Reading a minibinder interface through its mutants

The target is an ATP cone domain-containing protein from an unclassified Sphingobacterium, possibly just one domain of it.

Target sequence: MLVKKYSGELVPFNSDSLRHSLTRSGANNEQVEKVYTQIKEKLFDGISTRELYQLAFEALKSQRNSFAARYSLKKHFVN

Starting design: MTLEEIKEEIKRRFEEAKKEIKEETGIDVDDFLDEFEDEAMRELDENEDDIDEAFSIFRQVTIDLQFFKDFLQ

Predicted complex (target, then binder):
């Protein structure tokens, strides 16, 4: 899977880095898989970095509303 | 830090991230980051009597901003 950088350079998509970044953002394993799957389902060869950013933003935004967990780790437990 | 000081720092961090992302990538993500900022402010307003929660929200904002910077690199 190749990503087209703003410079025009094509580089491999790093799925491991995406997973690690999501885990560092406080998502549990189930949430990481949901966000990762949402992004991966919409990936295509030659996708631009802007399009990737949009996919990641929309996935995190969608999960952020159900991610009461991110700020609820202090107030509520999330499954 | 007070709740107002936390809010001001969050605003500053979002502005800095918008500039850094544009400088590093050439991509304008202001609309995306503005929406995240609005949600963070809403969460702060919903928890204005809980300073520990405000710090938790602030930490999460910092992590999210670093994620977006790393994701595009």
């Amino acid at each position: 899977m190749l990503v087209k950088k703003y410079s025009g350079e094509l580089v491999p998509f790093n799925s491991d880095s995406l997973r690690h970044s999501l885990t560092r953002s406080g998502a549990n394993n189930e949430q990481v898989e949901k966000v990762y799957t949402q992004i991966k389902e919409k990936l295509f060869d030659g996708i631009s970095t802007r399009e990737l950013y949009q996919l990641a933003f929309e996935a995190l935004k969608s999960q952020r509303n159900s991610f009461a967990a991110r700020y609820s780790l202090k107030k509520h437990f999330v499954n | 830090m007070t709740l107002e000081e936390i809010k001001e720092e969050i605003k500053r961090r979002f502005e800095e991230a918008k500039k850094e992302i544009k400088e590093e990538t050439g991509i304008d993500v202001d609309d995306f980051l503005d929406e995240f900022e609005d949600e963070a402010m809403r969460e702060l307003d919903e928890n204005e009597d809980d300073i520990d929660e405000a710090f938790s929200i602030f930490r999460q904002v910092t992590i999210d901003l670093q994620f977006f910077k790393d994701f595009l690199q």

The starting design is a 73-residue, three-helix minibinder that sits mainly against the target's helices. Its Phe32, Phe36 and Phe68 gather around target Phe57, while its Phe67 and Phe71 both reach target Leu18. Salt bridges join it to target Arg24, Lys61 and Arg64. Every structure and outcome here is a computer prediction, and none is a laboratory measurement.

Each mutant is built on the best design so far, called the baseline. Mutations are always in the binder.

We begin with Val29 to Ile, in a loop that rests on target Tyr53. The mutant is predicted to grip the target about as firmly as the baseline, which stays. Isoleucine keeps the same contact, so its extra carbon seems to add little.

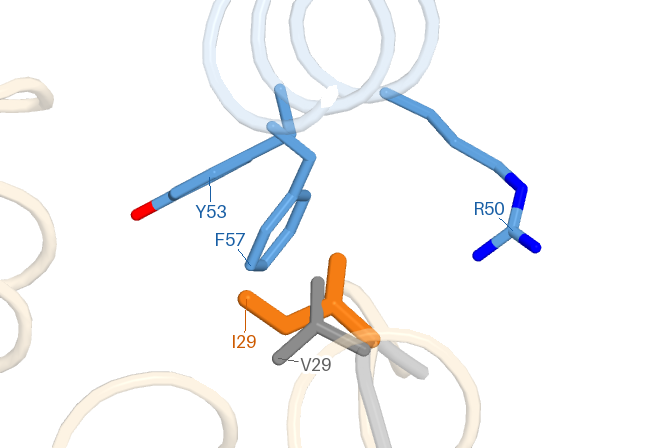
Val29 to Ile near target Arg50, Tyr53 and Phe57, with the old side chain gray, the new one orange and target residues blue. These views use one predicted model apiece and draw its polar contacts as dashes; a bond that most other predictions lack is treated as absent in the text.

Phe71 to Ile changes a helix 3 ring that lies against target Leu18, Leu52, Tyr53 and Ala56. Once it is introduced, the modelled interaction weakens, and the binder has no reliable placement. With these neighbors, the smaller side chain may leave the hydrophobic pocket underfilled.

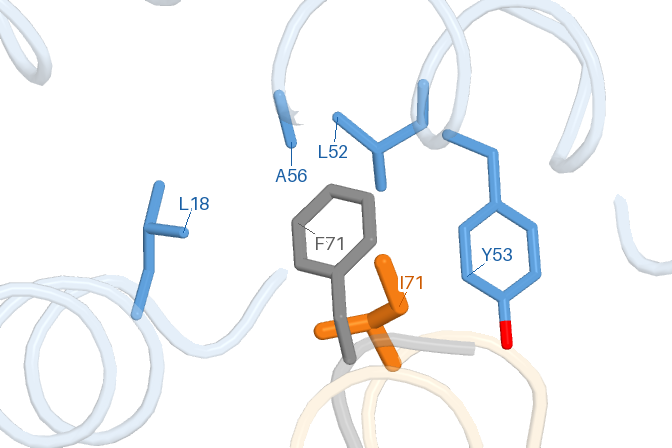
Phe71 to Ile beside target Leu18, Leu52, Tyr53 and Ala56.

Next come Gly26 to Phe, Glu53 to Gln and Phe68 to Val. The first two positions only graze target Tyr6 and Lys74, respectively, whereas Phe68 meets target Tyr53, Phe57 and Leu60. The predicted outcome is a decline, with the docking uncertain. Losing the ring or the flexible loop glycine could each be responsible.

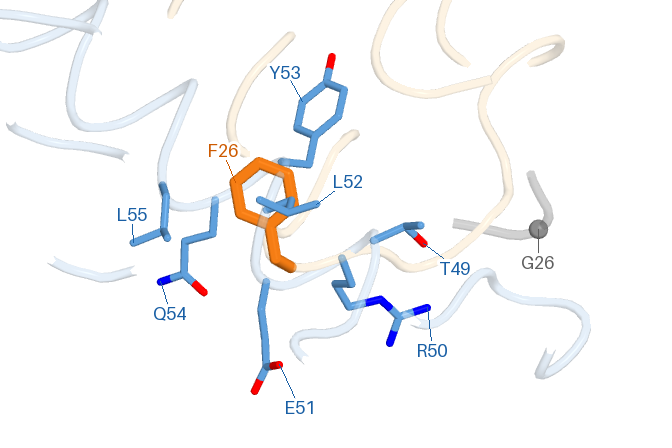
Gly26 to Phe, laid onto the earlier design's pose, near target residues Thr49 through Leu55.

Glu35 to Thr, Glu39 to Pro and Gln60 to Leu arrive together. Glu35 touches target Phe57 and pairs with Lys61; Glu39 skims target Arg64 and Asn65, and Gln60 skims target Ser25. Predicted affinity is diminished, and no clear pose emerges. Proline may disrupt helix 2, though its effect is not isolated.

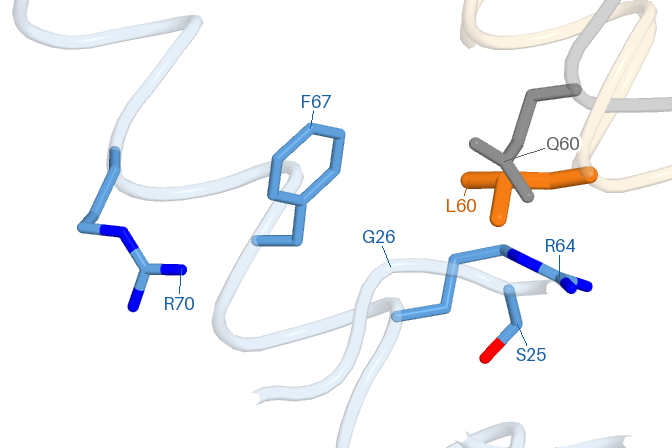
Gln60 to Leu near target Ser25, Gly26, Arg64, Phe67 and Arg70.

Now take Phe32 to Leu, Phe36 to Leu, Glu39 to Met and Glu53 to Met. Both rings contact target Phe57, with Phe32 also on Tyr53 and Gln54, while the glutamates hardly engage. The calculation suggests far better binding, and this becomes the baseline. Leu32 adds target Arg50, and Leu36 adds target Leu60. Met39 lies along target Lys61 and Arg64, and Met53 rests on target Tyr71 with a backbone hydrogen bond. Elsewhere, Gln60 hydrogen-bonds to target Gln31, and Ile63 reaches target Gly26 and Ala27. Smaller and more flexible nonpolar side chains plausibly let the helices settle closer, but the four share the credit.

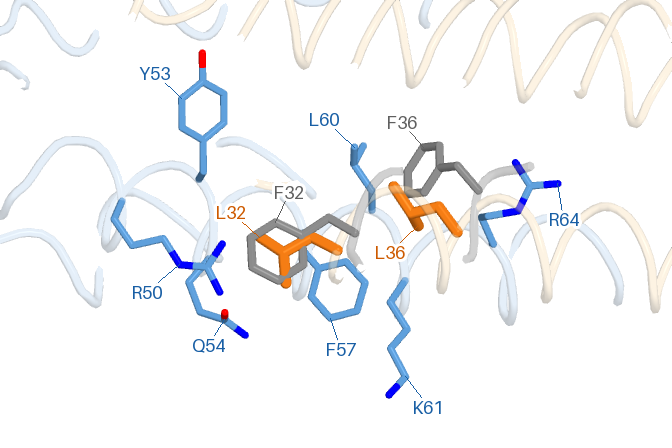
Phe32 to Leu and Phe36 to Leu among target Arg50, Tyr53, Gln54, Phe57, Leu60, Lys61 and Arg64.

Val29 to Tyr, Met53 to Trp and Leu72 to Trp replace residues touching, in turn, target Tyr53, target Tyr71, and target Thr49, Leu52 and Tyr53. On this prediction, they would make binding much weaker. The binder's position becomes uncertain, perhaps because three large rings crowd the interface.

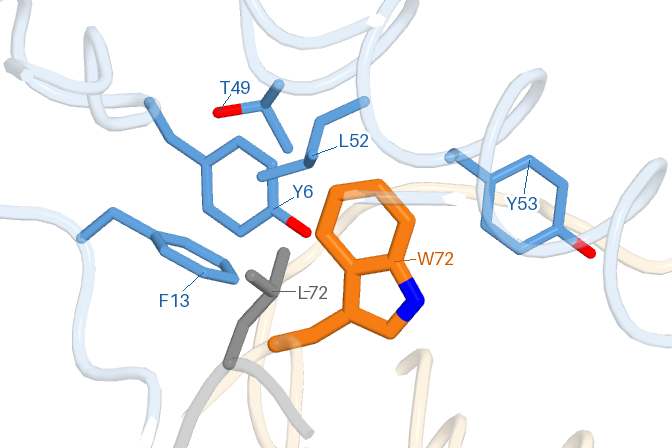
Leu72 to Trp near target Tyr6, Phe13, Thr49, Leu52 and Tyr53.

Consider Ile27 to Val, Glu43 to Asp and Gln60 to Glu. Ile27 touches target Tyr6, Thr49 and Arg50, Glu43 pairs with target Arg64, and Gln60 bonds to target Gln31. The resulting binder is expected to grip less firmly. Val27 keeps its partners, but the shorter Asp43 loses the salt bridge. Glu60 takes up Arg64 and abandons Gln31, an exchange that may not repay the losses.

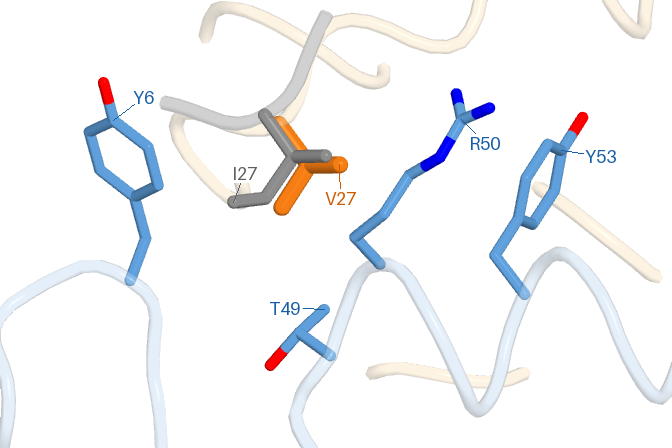
Ile27 to Val beside target Tyr6, Thr49, Arg50 and Tyr53.

Glu43 to Leu, Ile63 to Tyr and Phe71 to Tyr alter the partner of target Arg64, the residue covering target Ser25 through Ala27, and the ring beside target Leu18. With these in place, the modelled interaction weakens sharply and lacks a dependable pose. A lost charge pair, added bulk and a buried hydroxyl are all possible causes.

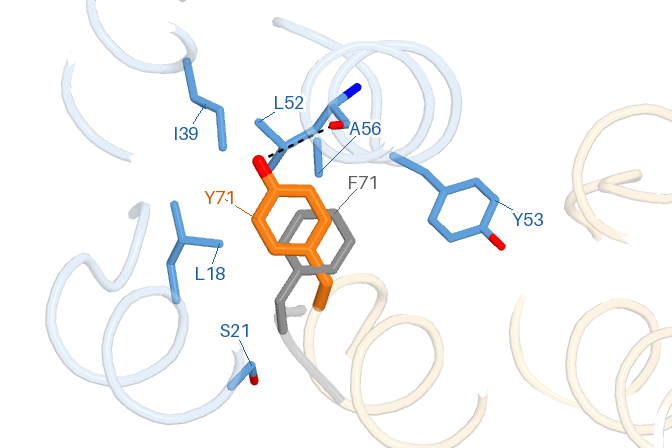
Phe71 to Tyr near target Leu18, Ser21, Ile39, Leu52, Tyr53 and Ala56.

Another mutant combines Thr25 to Ile, Asp28 to Lys, Asp52 to Leu and Phe71 to Tyr. Thr25 brushes target Tyr6 and Tyr53, Asp28 makes a backbone hydrogen bond with target Arg50, Asp52 brushes target Tyr71, and Phe71 occupies its pocket. The computed outcome is a steep decline, with no trustworthy docking. Lysine could repel target Arg50, and the tyrosine hydroxyl may again suit the pocket poorly.

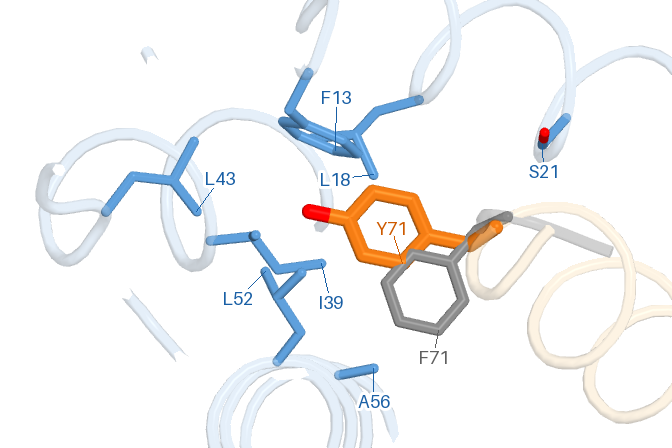
Phe71 to Tyr, laid onto the earlier design's pose, near target Phe13, Leu18, Ser21, Ile39, Leu43, Leu52 and Ala56.

Gln60 to Asn, Gln66 to Asn and Leu72 to Trp follow. The glutamines contact target Gln31 and Ser25, respectively, and Leu72 sits on target Thr49, Leu52 and Tyr53. Predicted affinity falls below the baseline. Asn66 keeps its contact, but Asn60 loses the hydrogen bond and Trp72 retains only Tyr53. One seems too short, the other too bulky.

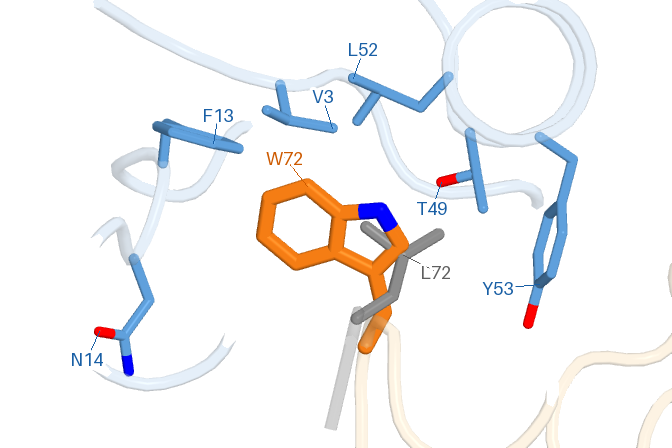
Leu72 to Trp near target Val3, Phe13, Asn14, Thr49, Leu52 and Tyr53.

Leu72 to Phe changes that same contact with target Thr49, Leu52 and Tyr53 on its own. Modelling suggests far poorer binding and cannot place the binder with confidence. A second ring next to the binder's Phe71 may be hard to accommodate.

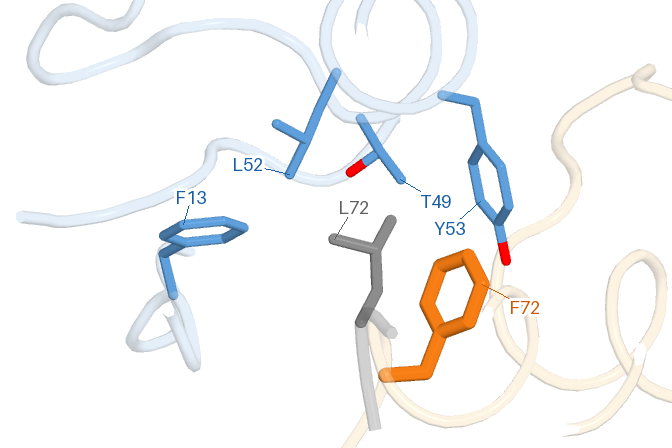
Leu72 to Phe beside target Phe13, Thr49, Leu52 and Tyr53.

Thr25 to Gln lengthens a helix 1 residue that scarcely reaches target Tyr6 and Tyr53. On this prediction it would make binding stronger, so it joins the baseline. Gln25 hydrogen-bonds to target Lys5 and leans on Tyr53. The longer polar arm probably bridges a gap that threonine cannot, although a few contacts elsewhere drop away.

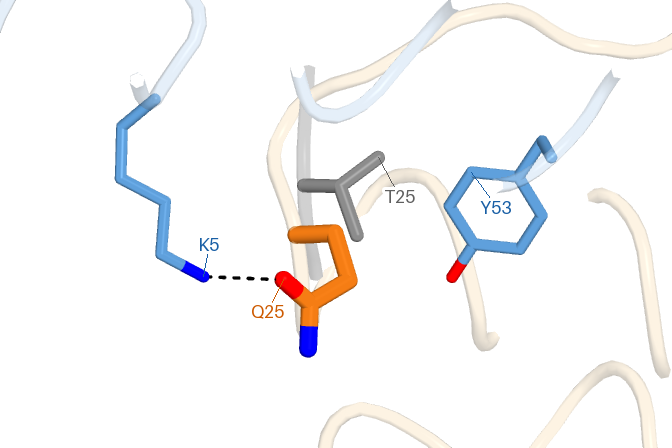
Thr25 to Gln with target Lys5 and Tyr53.

Ser56 to Leu enlarges a helix 3 residue in light contact with target Phe67 and Tyr71. This binder is predicted to hold the target much less firmly. Leucine does pack against both rings, but the binder's own Phe67 loses target Ile39 and its backbone hydrogen bond to target Ser25. Local bulk may shift the helix at a cost farther along.

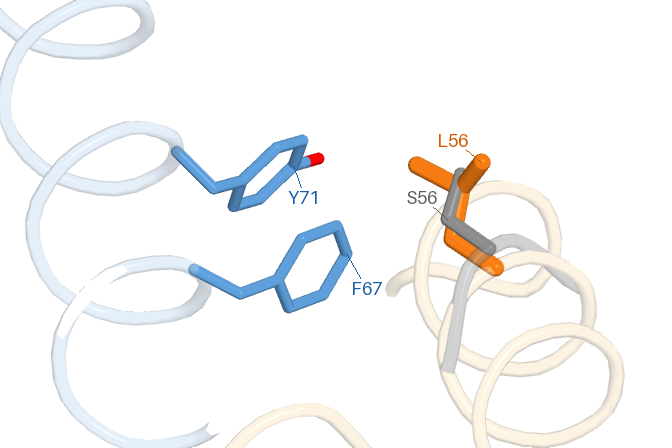
Ser56 to Leu with target Phe67 and Tyr71.

Val61 to Ser alters a helix 3 residue that only grazes target Arg64. Once it is introduced, the computed interaction weakens. Serine gains a hydrogen bond to that arginine, so the contacts do not explain the result.

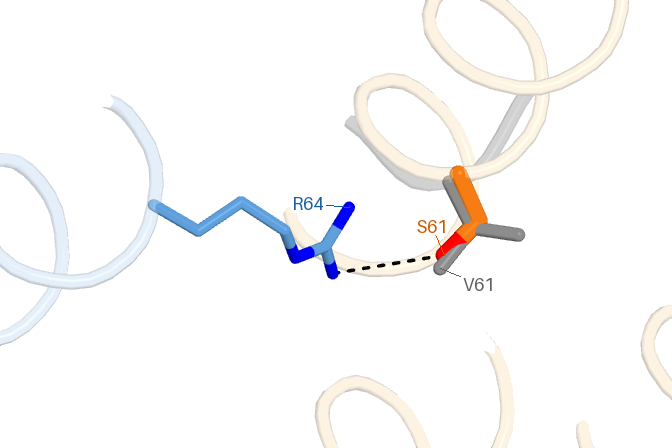
Val61 to Ser with target Arg64.

Ile21 to Leu, Ala40 to Val and Gln60 to Ala come as a group. Ile21 rests on target Tyr53, Ala40 is just within reach of target Arg64, and Gln60 engages target Gln31 and Arg64. The predicted outcome is a large decline. Leu21 pulls back from Tyr53, Val40 makes no lasting contact, and Ala60 loses the hydrogen bond. The binder's Ile27 also leaves target Thr49 and Arg50, suggesting a wider loosening.

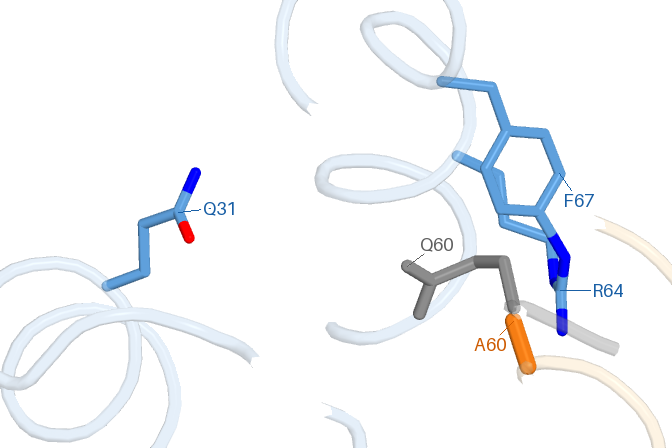
Gln60 to Ala near target Gln31, Arg64 and Phe67.

Asp70 to Leu, Phe71 to Ile and Leu72 to Phe change three consecutive residues. Asp70 now only skims target Ser21, Phe71 fills the pocket by target Leu18, and Leu72 touches target Phe13, Leu52 and Tyr53. Predicted affinity improves, and all three enter the baseline. Leu70 lies on target Ser21 and Arg24, with a backbone hydrogen bond to Ser21. Ile71 gives up only target Ala56, while Phe72 adds target Val3 and Thr49. The mutations at 71 and 72 each lowered predicted binding alone on earlier baselines. Here the smaller residue may make room for the ring, though Leu70 or the changed background could also matter.

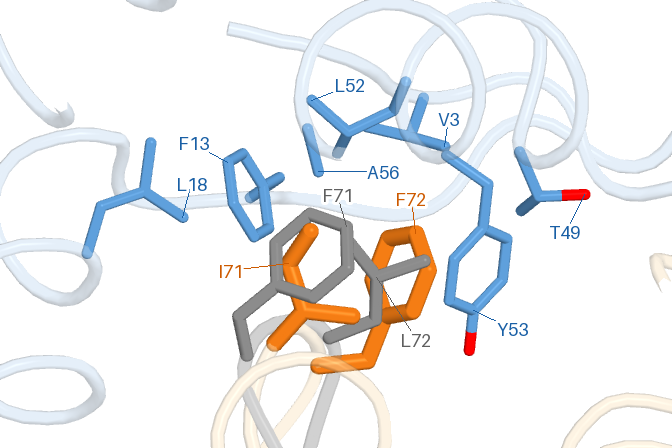
Phe71 to Ile and Leu72 to Phe among target Val3, Phe13, Leu18, Thr49, Leu52, Tyr53 and Ala56.

This mutant is the best overall, with a confidently modelled interface and far better predicted binding than the start. It carries Gln25, Leu32, Leu36, Met39, Met53, Leu70, Ile71 and Phe72.

Final design: MTLEEIKEEIKRRFEEAKKEIKEEQGIDVDDLLDELEDMAMRELDENEDDIDMAFSIFRQVTIDLQFFKLIFQ

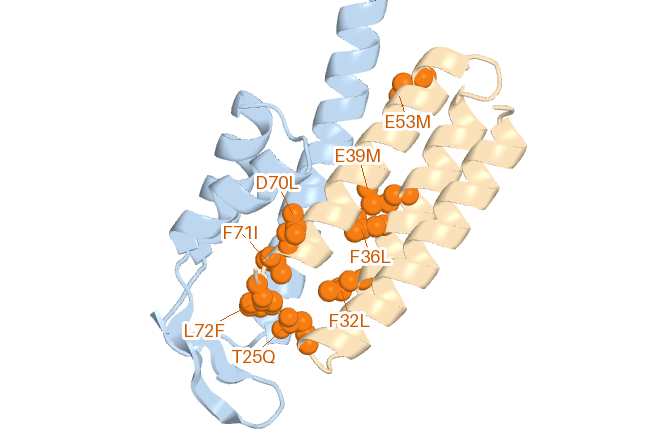
The final complex, with the target pale blue, the binder pale orange and side chains that differ from the start as orange spheres.

The predictions favor a closely fitted hydrophobic center over target Leu18, Leu52, Tyr53, Phe57 and Leu60. The binder supplies it with leucines at 32 and 36, phenylalanines at 67 and 68, and isoleucine at 71 beside phenylalanine at 72. Methionines at 39 and 53 and leucine at 70 extend the nonpolar contact. At the rim, the predictions favor polar side chains with enough reach: Gln25 for target Lys5, Gln60 for target Gln31 and Glu43 for target Arg64.

They argue against leucine at binder position 56, serine at 61 and adjacent rings at 71 and 72. Tyrosine at 71, tryptophan at 72 and shorter residues at 43 or 60 also look unfavorable, though these appear only alongside other mutations.